# Nanobody design against a DUF192 domain

This site on a DUF192 domain-containing protein from an Actinomycetes bacterium mixes greasy side chains with arginines and glycine-rich loops. A binder has to cover the nonpolar patches while replacing the hydrogen bonds that nearby polar groups make with water.

Target sequence: MTKRLVSVASGSVVAGCVREATTALQRSRGLLATPRLIPGECLLISGGFGLRLGASVHTFGMTYPIDVLFCDRRWKVVHRITAMLPNRLSRWVFTARHIVELPAGTVTSGPLEGDRLRLEP

Starting nanobody: DVQLVESGGGLVHPGGSLRLSCAASGRTVSTLDMGWFRQAPGKDREFVAAIYAPIGRTYYADSVQGRFTISRDNDKNSVYLQMNSLKPEDTAVYYCAAGEASRILSPTFTYDYWGRGTQVTVSS

Backbone model:
């Protein structure tokens, strides 16, 4: 079943097709071994014990830019990067519990920091 | 399959230094995310330091920042934790851990392989 990611305040669909990366292999392969995300898709990294101390994102090995949202445990956007270029490393986002990667340009106008998202079936 | 063996633990006075080693077999350490964790009696296992493949980015827990250094030696297929300015609260069993390299760096992501641990005791 395909899940979608929406902004709570606006009701806007941030991504209509959520791909979840829940294993180390899926996280490893989903960015280096798969085609780039297409419009409407996002890659969601949520999971278990894996983000209790937050996270950092890097784009080494990538050949195209992406948008990145870092959300806390209640799905509030706490950090966002628009058009993150290849060969970059983000700051460490200690409160991140969900990381969403999207095609570059998807979140240019929002969701903004402070906005709350919801993952829908 | 990856096997990890820690060594270098022991008893040291406050302010002293120790160097922990983690010898890996089965995979090259430069292809793995590698980390050190510790567990004091009656407490949860906590993150200490990590070195992430392939770029070698390091990350440290706040409580050890500036005192501990993680490094790797590809020739010996080993990872090290240099611990300086040791304090009694550093007393714990220290574990080496390894996982698949990821584009998302997090100290609490699931590590697939764990060593058996080495005891560090900081005491007068």
């Amino acid at each position: 079943m395909t899940k979608r990611l929406v902004s709570v305040a606006s009701g806007s669909v941030v991504a209509g097709c959520v791909r979840e990366a829940t294993t180390a292999l899926q996280r490893s392969r989903g960015l280096l071994a798969t085609p780039r995300l297409i419009p409407g898709e996002c890659l969601l990294i949520s999971g278990g014990f894996g983000l209790r101390l937050g996270a950092s994102v890097h784009t080494f090995g990538m050949t195209y830019p992406i948008d990145v949202l870092f959300c806390d445990r209640r799905w509030k956007v706490v950090h966002r990067i628009t058009a993150m270029l290849p060969n970059r490393l983000s700051r460490w986002v200690f409160t991140a519990r969900h990381i969403v990667e999207l095609p570059a340009g998807t979140v240019t106008s929002g969701p903004l920091e402070g906005d709350r998202l919801r993952l829908e079936p | 399959d990856v096997q990890l063996v820690e060594s270098g633990g022991g008893l040291v006075h406050p302010g002293g230094s120790l160097r922990l080693s983690c010898a890996a077999s089965g995979r090259t350490v430069s292809t793995l995310d590698m980390g050190w964790f510790r567990q004091a009696p009656g407490k949860d296992r906590e993150f200490v330091a990590a070195i992430y493949a392939p770029i070698g980015r390091t990350y440290y827990a706040d409580s050890v920042q500036g005192r501990f250094t993680i490094s790797r030696d590809n020739d010996k297929n080993s990872v090290y934790l240099q611990m300086n300015s040791l304090k009694p609260e550093d007393t714990a069993v220290y574990y080496c851990a390894a996982g698949e390299a990821s584009r998302i760096l997090s100290p609490t992501f699931t590590y697939d392989y764990w060593g058996r641990g080495t005891q560090v005791t900081v005491s007068s």

All structures and binding changes here are computer predictions, not laboratory measurements. Residues are numbered sequentially along each chain, not by an antibody scheme. Every swap is in the binder, and each variant is compared with the current lead.

Variant 1. L105S+F109S ranks worse than the start, with no reliable pose. In CDR3, Leu105 lies against target Ser56, His58 and Trp92, and Phe109 against Arg27, Ile45, Gly50 and Leu51. Serines probably cover too little of this surface, though neither swap is isolated.

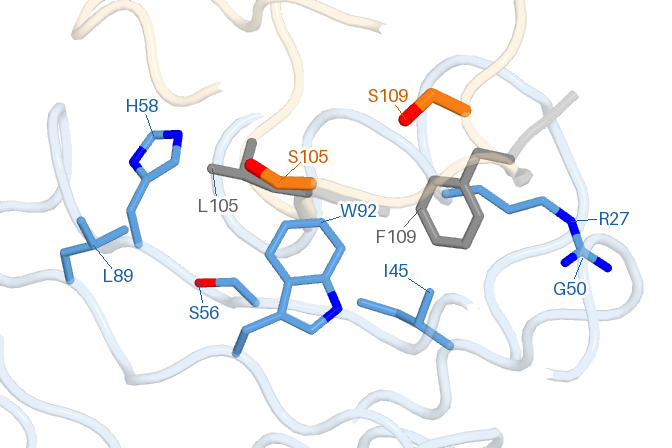
L105S+F109S near target Arg27, Ile45, His58 and Trp92, with old side chains gray, new ones orange and target residues blue. Each close-up shows one of several predicted models, with close polar atoms joined by dashes; only those that persist from model to model count as bonds in the text.

Variant 2. Y59Q ranks better and becomes the current lead. This CDR2 position rests on target Trp92 as either tyrosine or glutamine, so a ring appears unnecessary. A few CDR3 contacts around target Gly50 and Arg52 disappear, which leaves the gain unexplained.

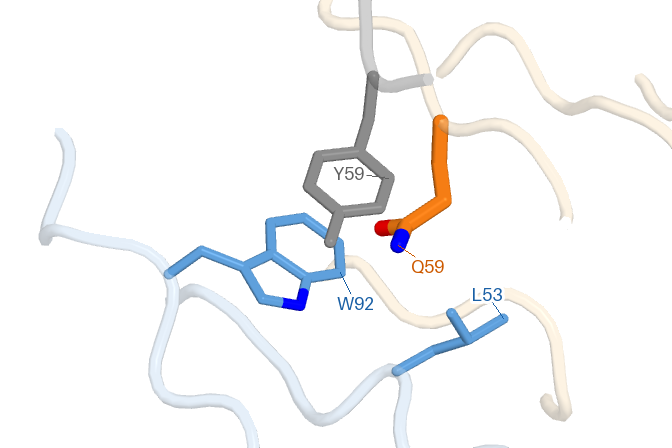
Y59Q beside target Leu53 and Trp92.

Variant 3. S102Q+T108S leaves the ranking about level and is not kept. CDR3 position 102 trades a backbone hydrogen bond to target His58 for contact with Ser28. Position 108 loses its hydrogen bonds to the backbone of target Gly48 through Gly50 but still touches Gly50. The changes may be minor or may cancel.

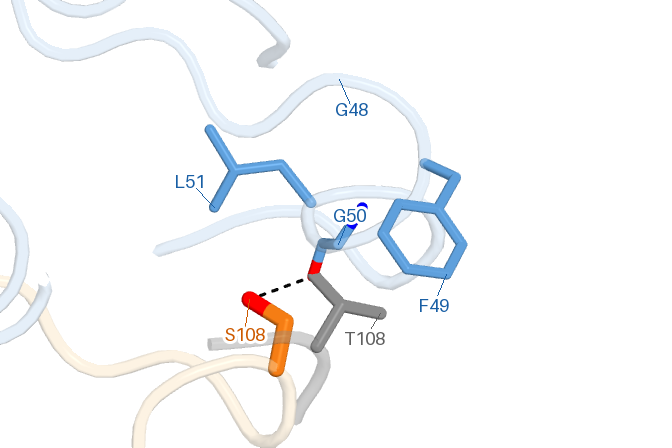
T108S beside target Gly48, Phe49 and Gly50.

Variant 4. S106N ranks worse. Like serine, asparagine at this CDR3 position touches target Phe49 and hydrogen-bonds to the Gly54 backbone. Elsewhere, binder Ile104 leaves target Ile99, while binder Ser102 and Arg103 gain contacts around Ser28. No clear cause emerges.

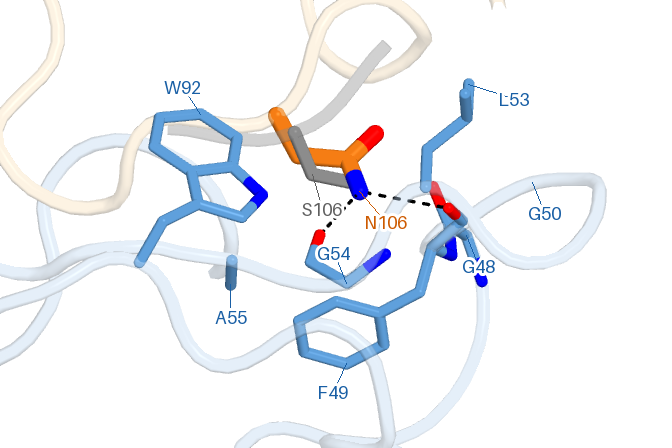
S106N near target Phe49, Gly54 and Ala55.

Variant 5. I55F ranks far worse and yields no dependable pose. Ile55 in CDR2 nestles against target His58, Phe60 and Leu89. Phenylalanine is also hydrophobic, so its larger, flat ring is the likely difficulty.

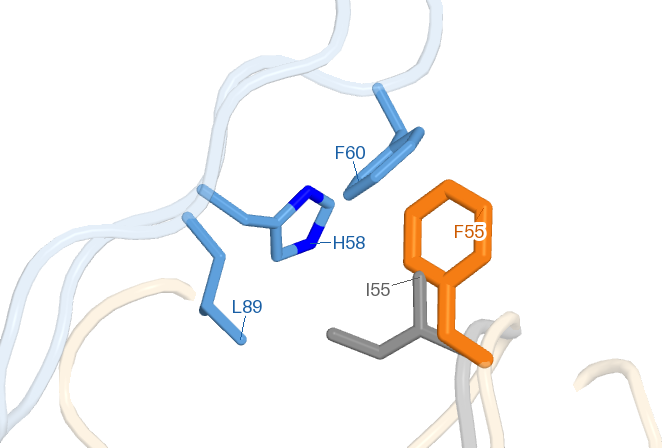
I55F laid onto the earlier design's pose, near target His58, Phe60 and Leu89.

Variant 6. With P54V+S102Q, the design ranks far worse. Pro54 in CDR2 only grazes target His58, to which the Ser102 backbone hydrogen-bonds. The variant's placement is too uncertain to show what replaces these contacts or which swap is responsible.

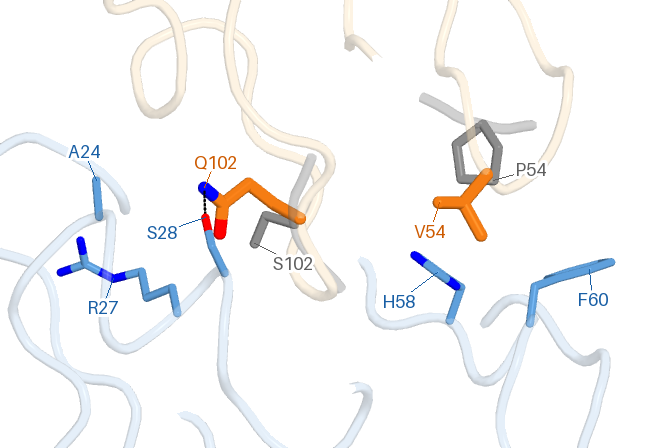
P54V+S102Q near target Ser28, His58 and Phe60.

Variant 7. I104T also ranks far worse, without a credible pose. Ile104 in CDR3 sits among target Ile45, Phe49, Val57 and Ile99. Threonine keeps the branching but is smaller and brings a hydroxyl, probably a poor fit for such oily neighbors.

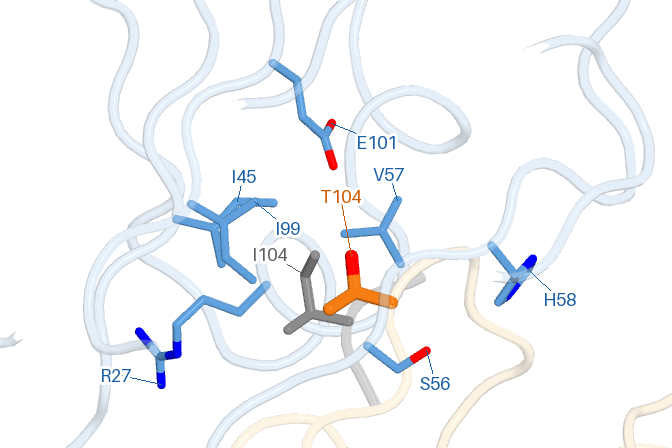
I104T near target Ile45, Val57 and Ile99.

Variant 8. P54V+T108S ranks better, and both swaps carry forward. Val54 has no consistent target contact, and Ser108 gives up threonine's hydrogen bonds to the target's Gly48–Gly50 backbone. Meanwhile, binder Phe47 meets target Trp92, Tyr52 meets Leu89 and Arg57 meets Phe60, although Arg57 loses a hydrogen bond to Ser56 and Ile104 leaves Ile99. The gain may reflect this reseating, and neither swap can be credited alone.

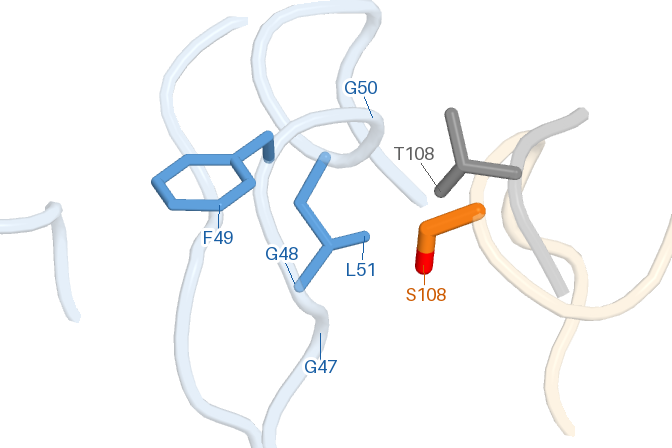
T108S beside target Gly48, Phe49 and Gly50.

Variant 9. S102Q alone ranks far worse, leaving no reliable pose. In the current lead, Ser102 fits against target Ser28 and hydrogen-bonds to its backbone, besides bonding to His58. Glutamine is tolerated in variant 3, which retains Pro54, so it may be too long specifically for the arrangement adopted with Val54.

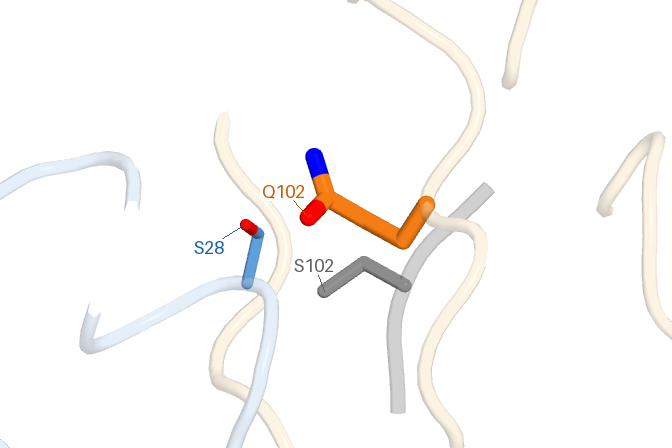
S102Q beside target Ser28.

Variant 10. I55V ranks worse. Valine still reaches target His58 and Phe60, but with one carbon fewer it presumably fills the space less well. Together with variant 5, this suggests a narrow size preference.

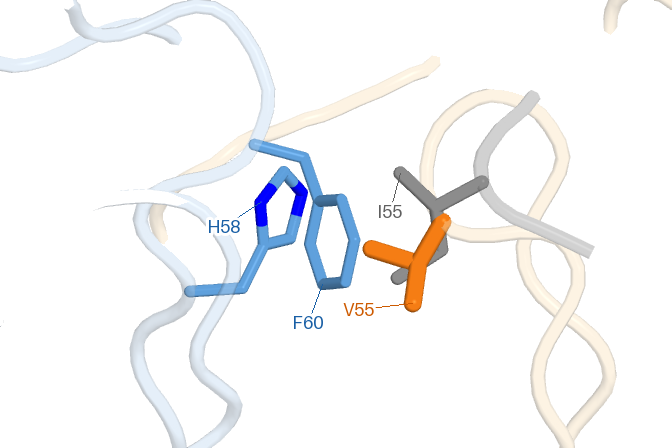
I55V against target His58 and Phe60.

Variant 11. R103F+F109K ranks far worse, and no trustworthy pose results. Arg103 in CDR3 forms a salt bridge with target Glu101, hydrogen-bonds to the Ser28, Arg29 and His58 backbones, and lies along Leu32 and Met62. Phenylalanine lacks its charge and side-chain donors. Lysine at 109 puts a positive charge where a ring meets target Arg27 and Ile45. Either could be costly.

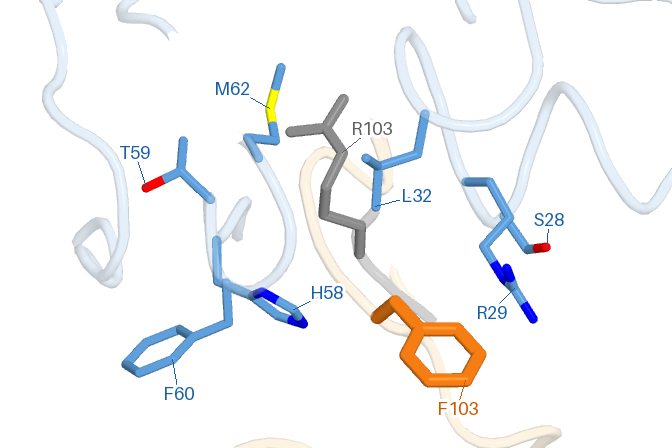
R103F laid onto the earlier design's pose, near target Arg29, Leu32, His58 and Met62.

Variant 12. R57P ranks far worse. This CDR2 position still touches target Phe60, but binder Ile55 loses His58, Ser102 loses its hydrogen bond to Ser28, and Ile104 trades Arg27 for Ile99. Proline's constrained backbone may distort the loop and shift the binder.

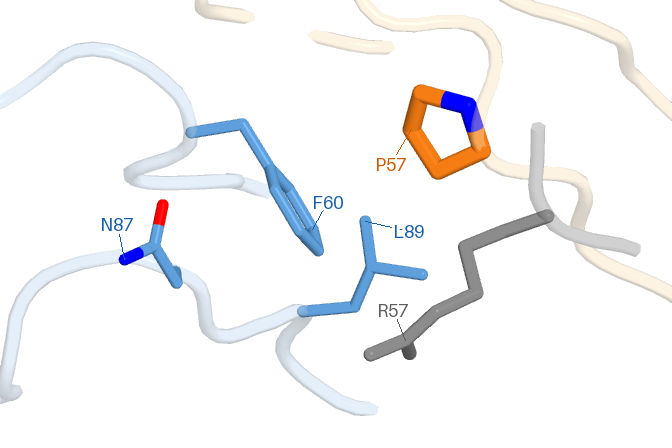
R57P near target Phe60 and Leu89.

Variant 13. For T58I+L105N, the ranking is worse. CDR2 position 58 goes from brushing target Leu89 to having no regular contact. Asn105 retains target His58 but loses leucine's packing and backbone pairing with Ser56. That loss plausibly outweighs new contacts from binder Phe37 to Trp92 and Phe109 to Ser46, though the swaps are not separated.

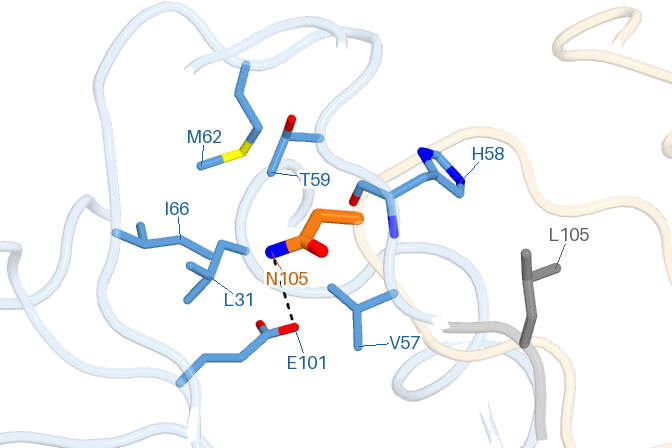
L105N with the old binder laid onto the new pose, near target Val57, His58 and Met62.

Variant 14. A101P+S106N ranks far better and takes over as the current lead. In CDR3, Ala101 skims target Arg29, whereas Pro101 makes no lasting contact. Asn106 settles against target Ala55, which serine only brushes. Binder Ala61 gains target Phe94, while Arg57 loses Phe60. Proline may stiffen the loop in a useful shape, but it is never tested alone. Since S106N ranks worse in variant 4, its effect may depend on the surrounding sequence.

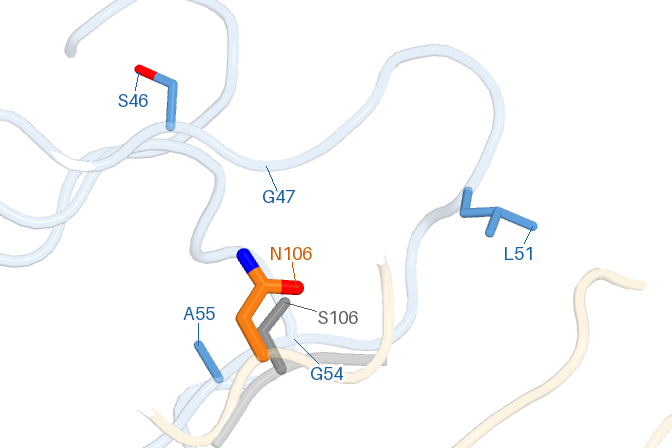
S106N near target Gly54 and Ala55.

Variant 15. N106S+S108L ranks far worse. Ser106 keeps target Ala55 and adds a hydrogen bond to the Gly54 backbone, while Leu108, like serine, makes only glancing contacts. Binder Ala61 loses target Phe94 and Leu105 loses Trp92, suggesting a shift that either swap could cause.

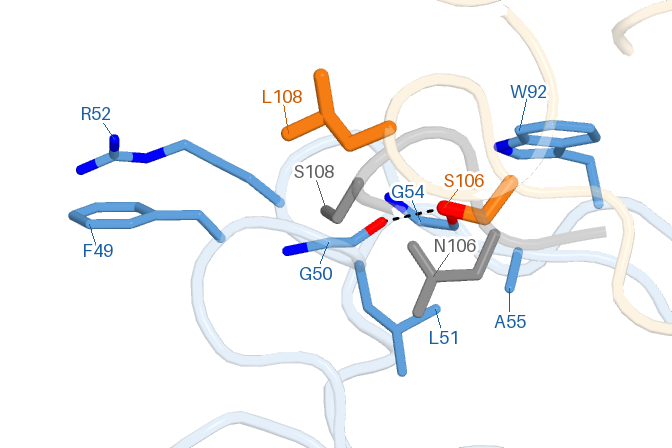
N106S+S108L near target Phe49, Gly50, Gly54 and Ala55.

The best design overall is variant 14, carrying P54V+Y59Q+A101P+S106N+T108S. It ranks far better than the start, and its interface is predicted with confidence.

Final sequence: DVQLVESGGGLVHPGGSLRLSCAASGRTVSTLDMGWFRQAPGKDREFVAAIYAVIGRTQYADSVQGRFTISRDNDKNSVYLQMNSLKPEDTAVYYCAAGEPSRILNPSFTYDYWGRGTQVTVSS

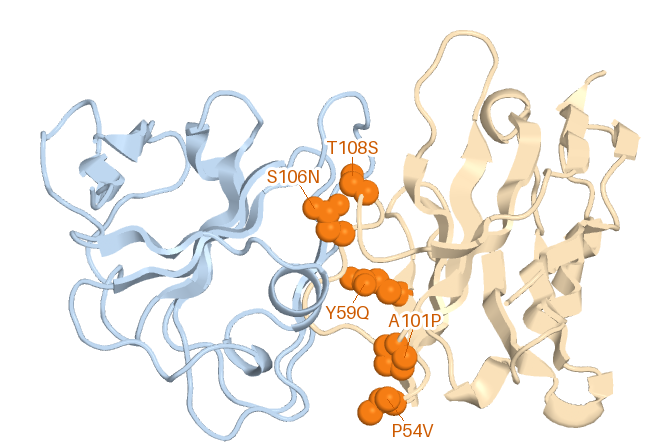
The final complex, with the target pale blue, the binder pale orange and side chains that differ from the start as orange spheres.

The predictions favor a binder anchored by CDR3, whose backbone pairs with target Ser28, Ser56 and His58. They favor a small serine at 102, arginine at 103 to reach target Glu101, and hydrophobic side chains at 104, 105 and 109: isoleucine against target Ile45 and Val57, leucine against Trp92, and phenylalanine against Arg27 and Ile45. The evidence for 103, 105 and 109 comes only from paired swaps and modelled contacts.

In CDR2, the predictions prefer isoleucine at 55 against target His58 and Phe60, and glutamine at 59, which in the final model touches Trp92 and hydrogen-bonds to Ser56 and the Ser90 backbone. Val54 with Ser108, and Pro101 with Asn106, are favored as pairs. The changes they argue against are polar replacements for the hydrophobic CDR3 anchors, a larger or smaller residue at 55, proline at 57, and glutamine at 102 alongside Val54.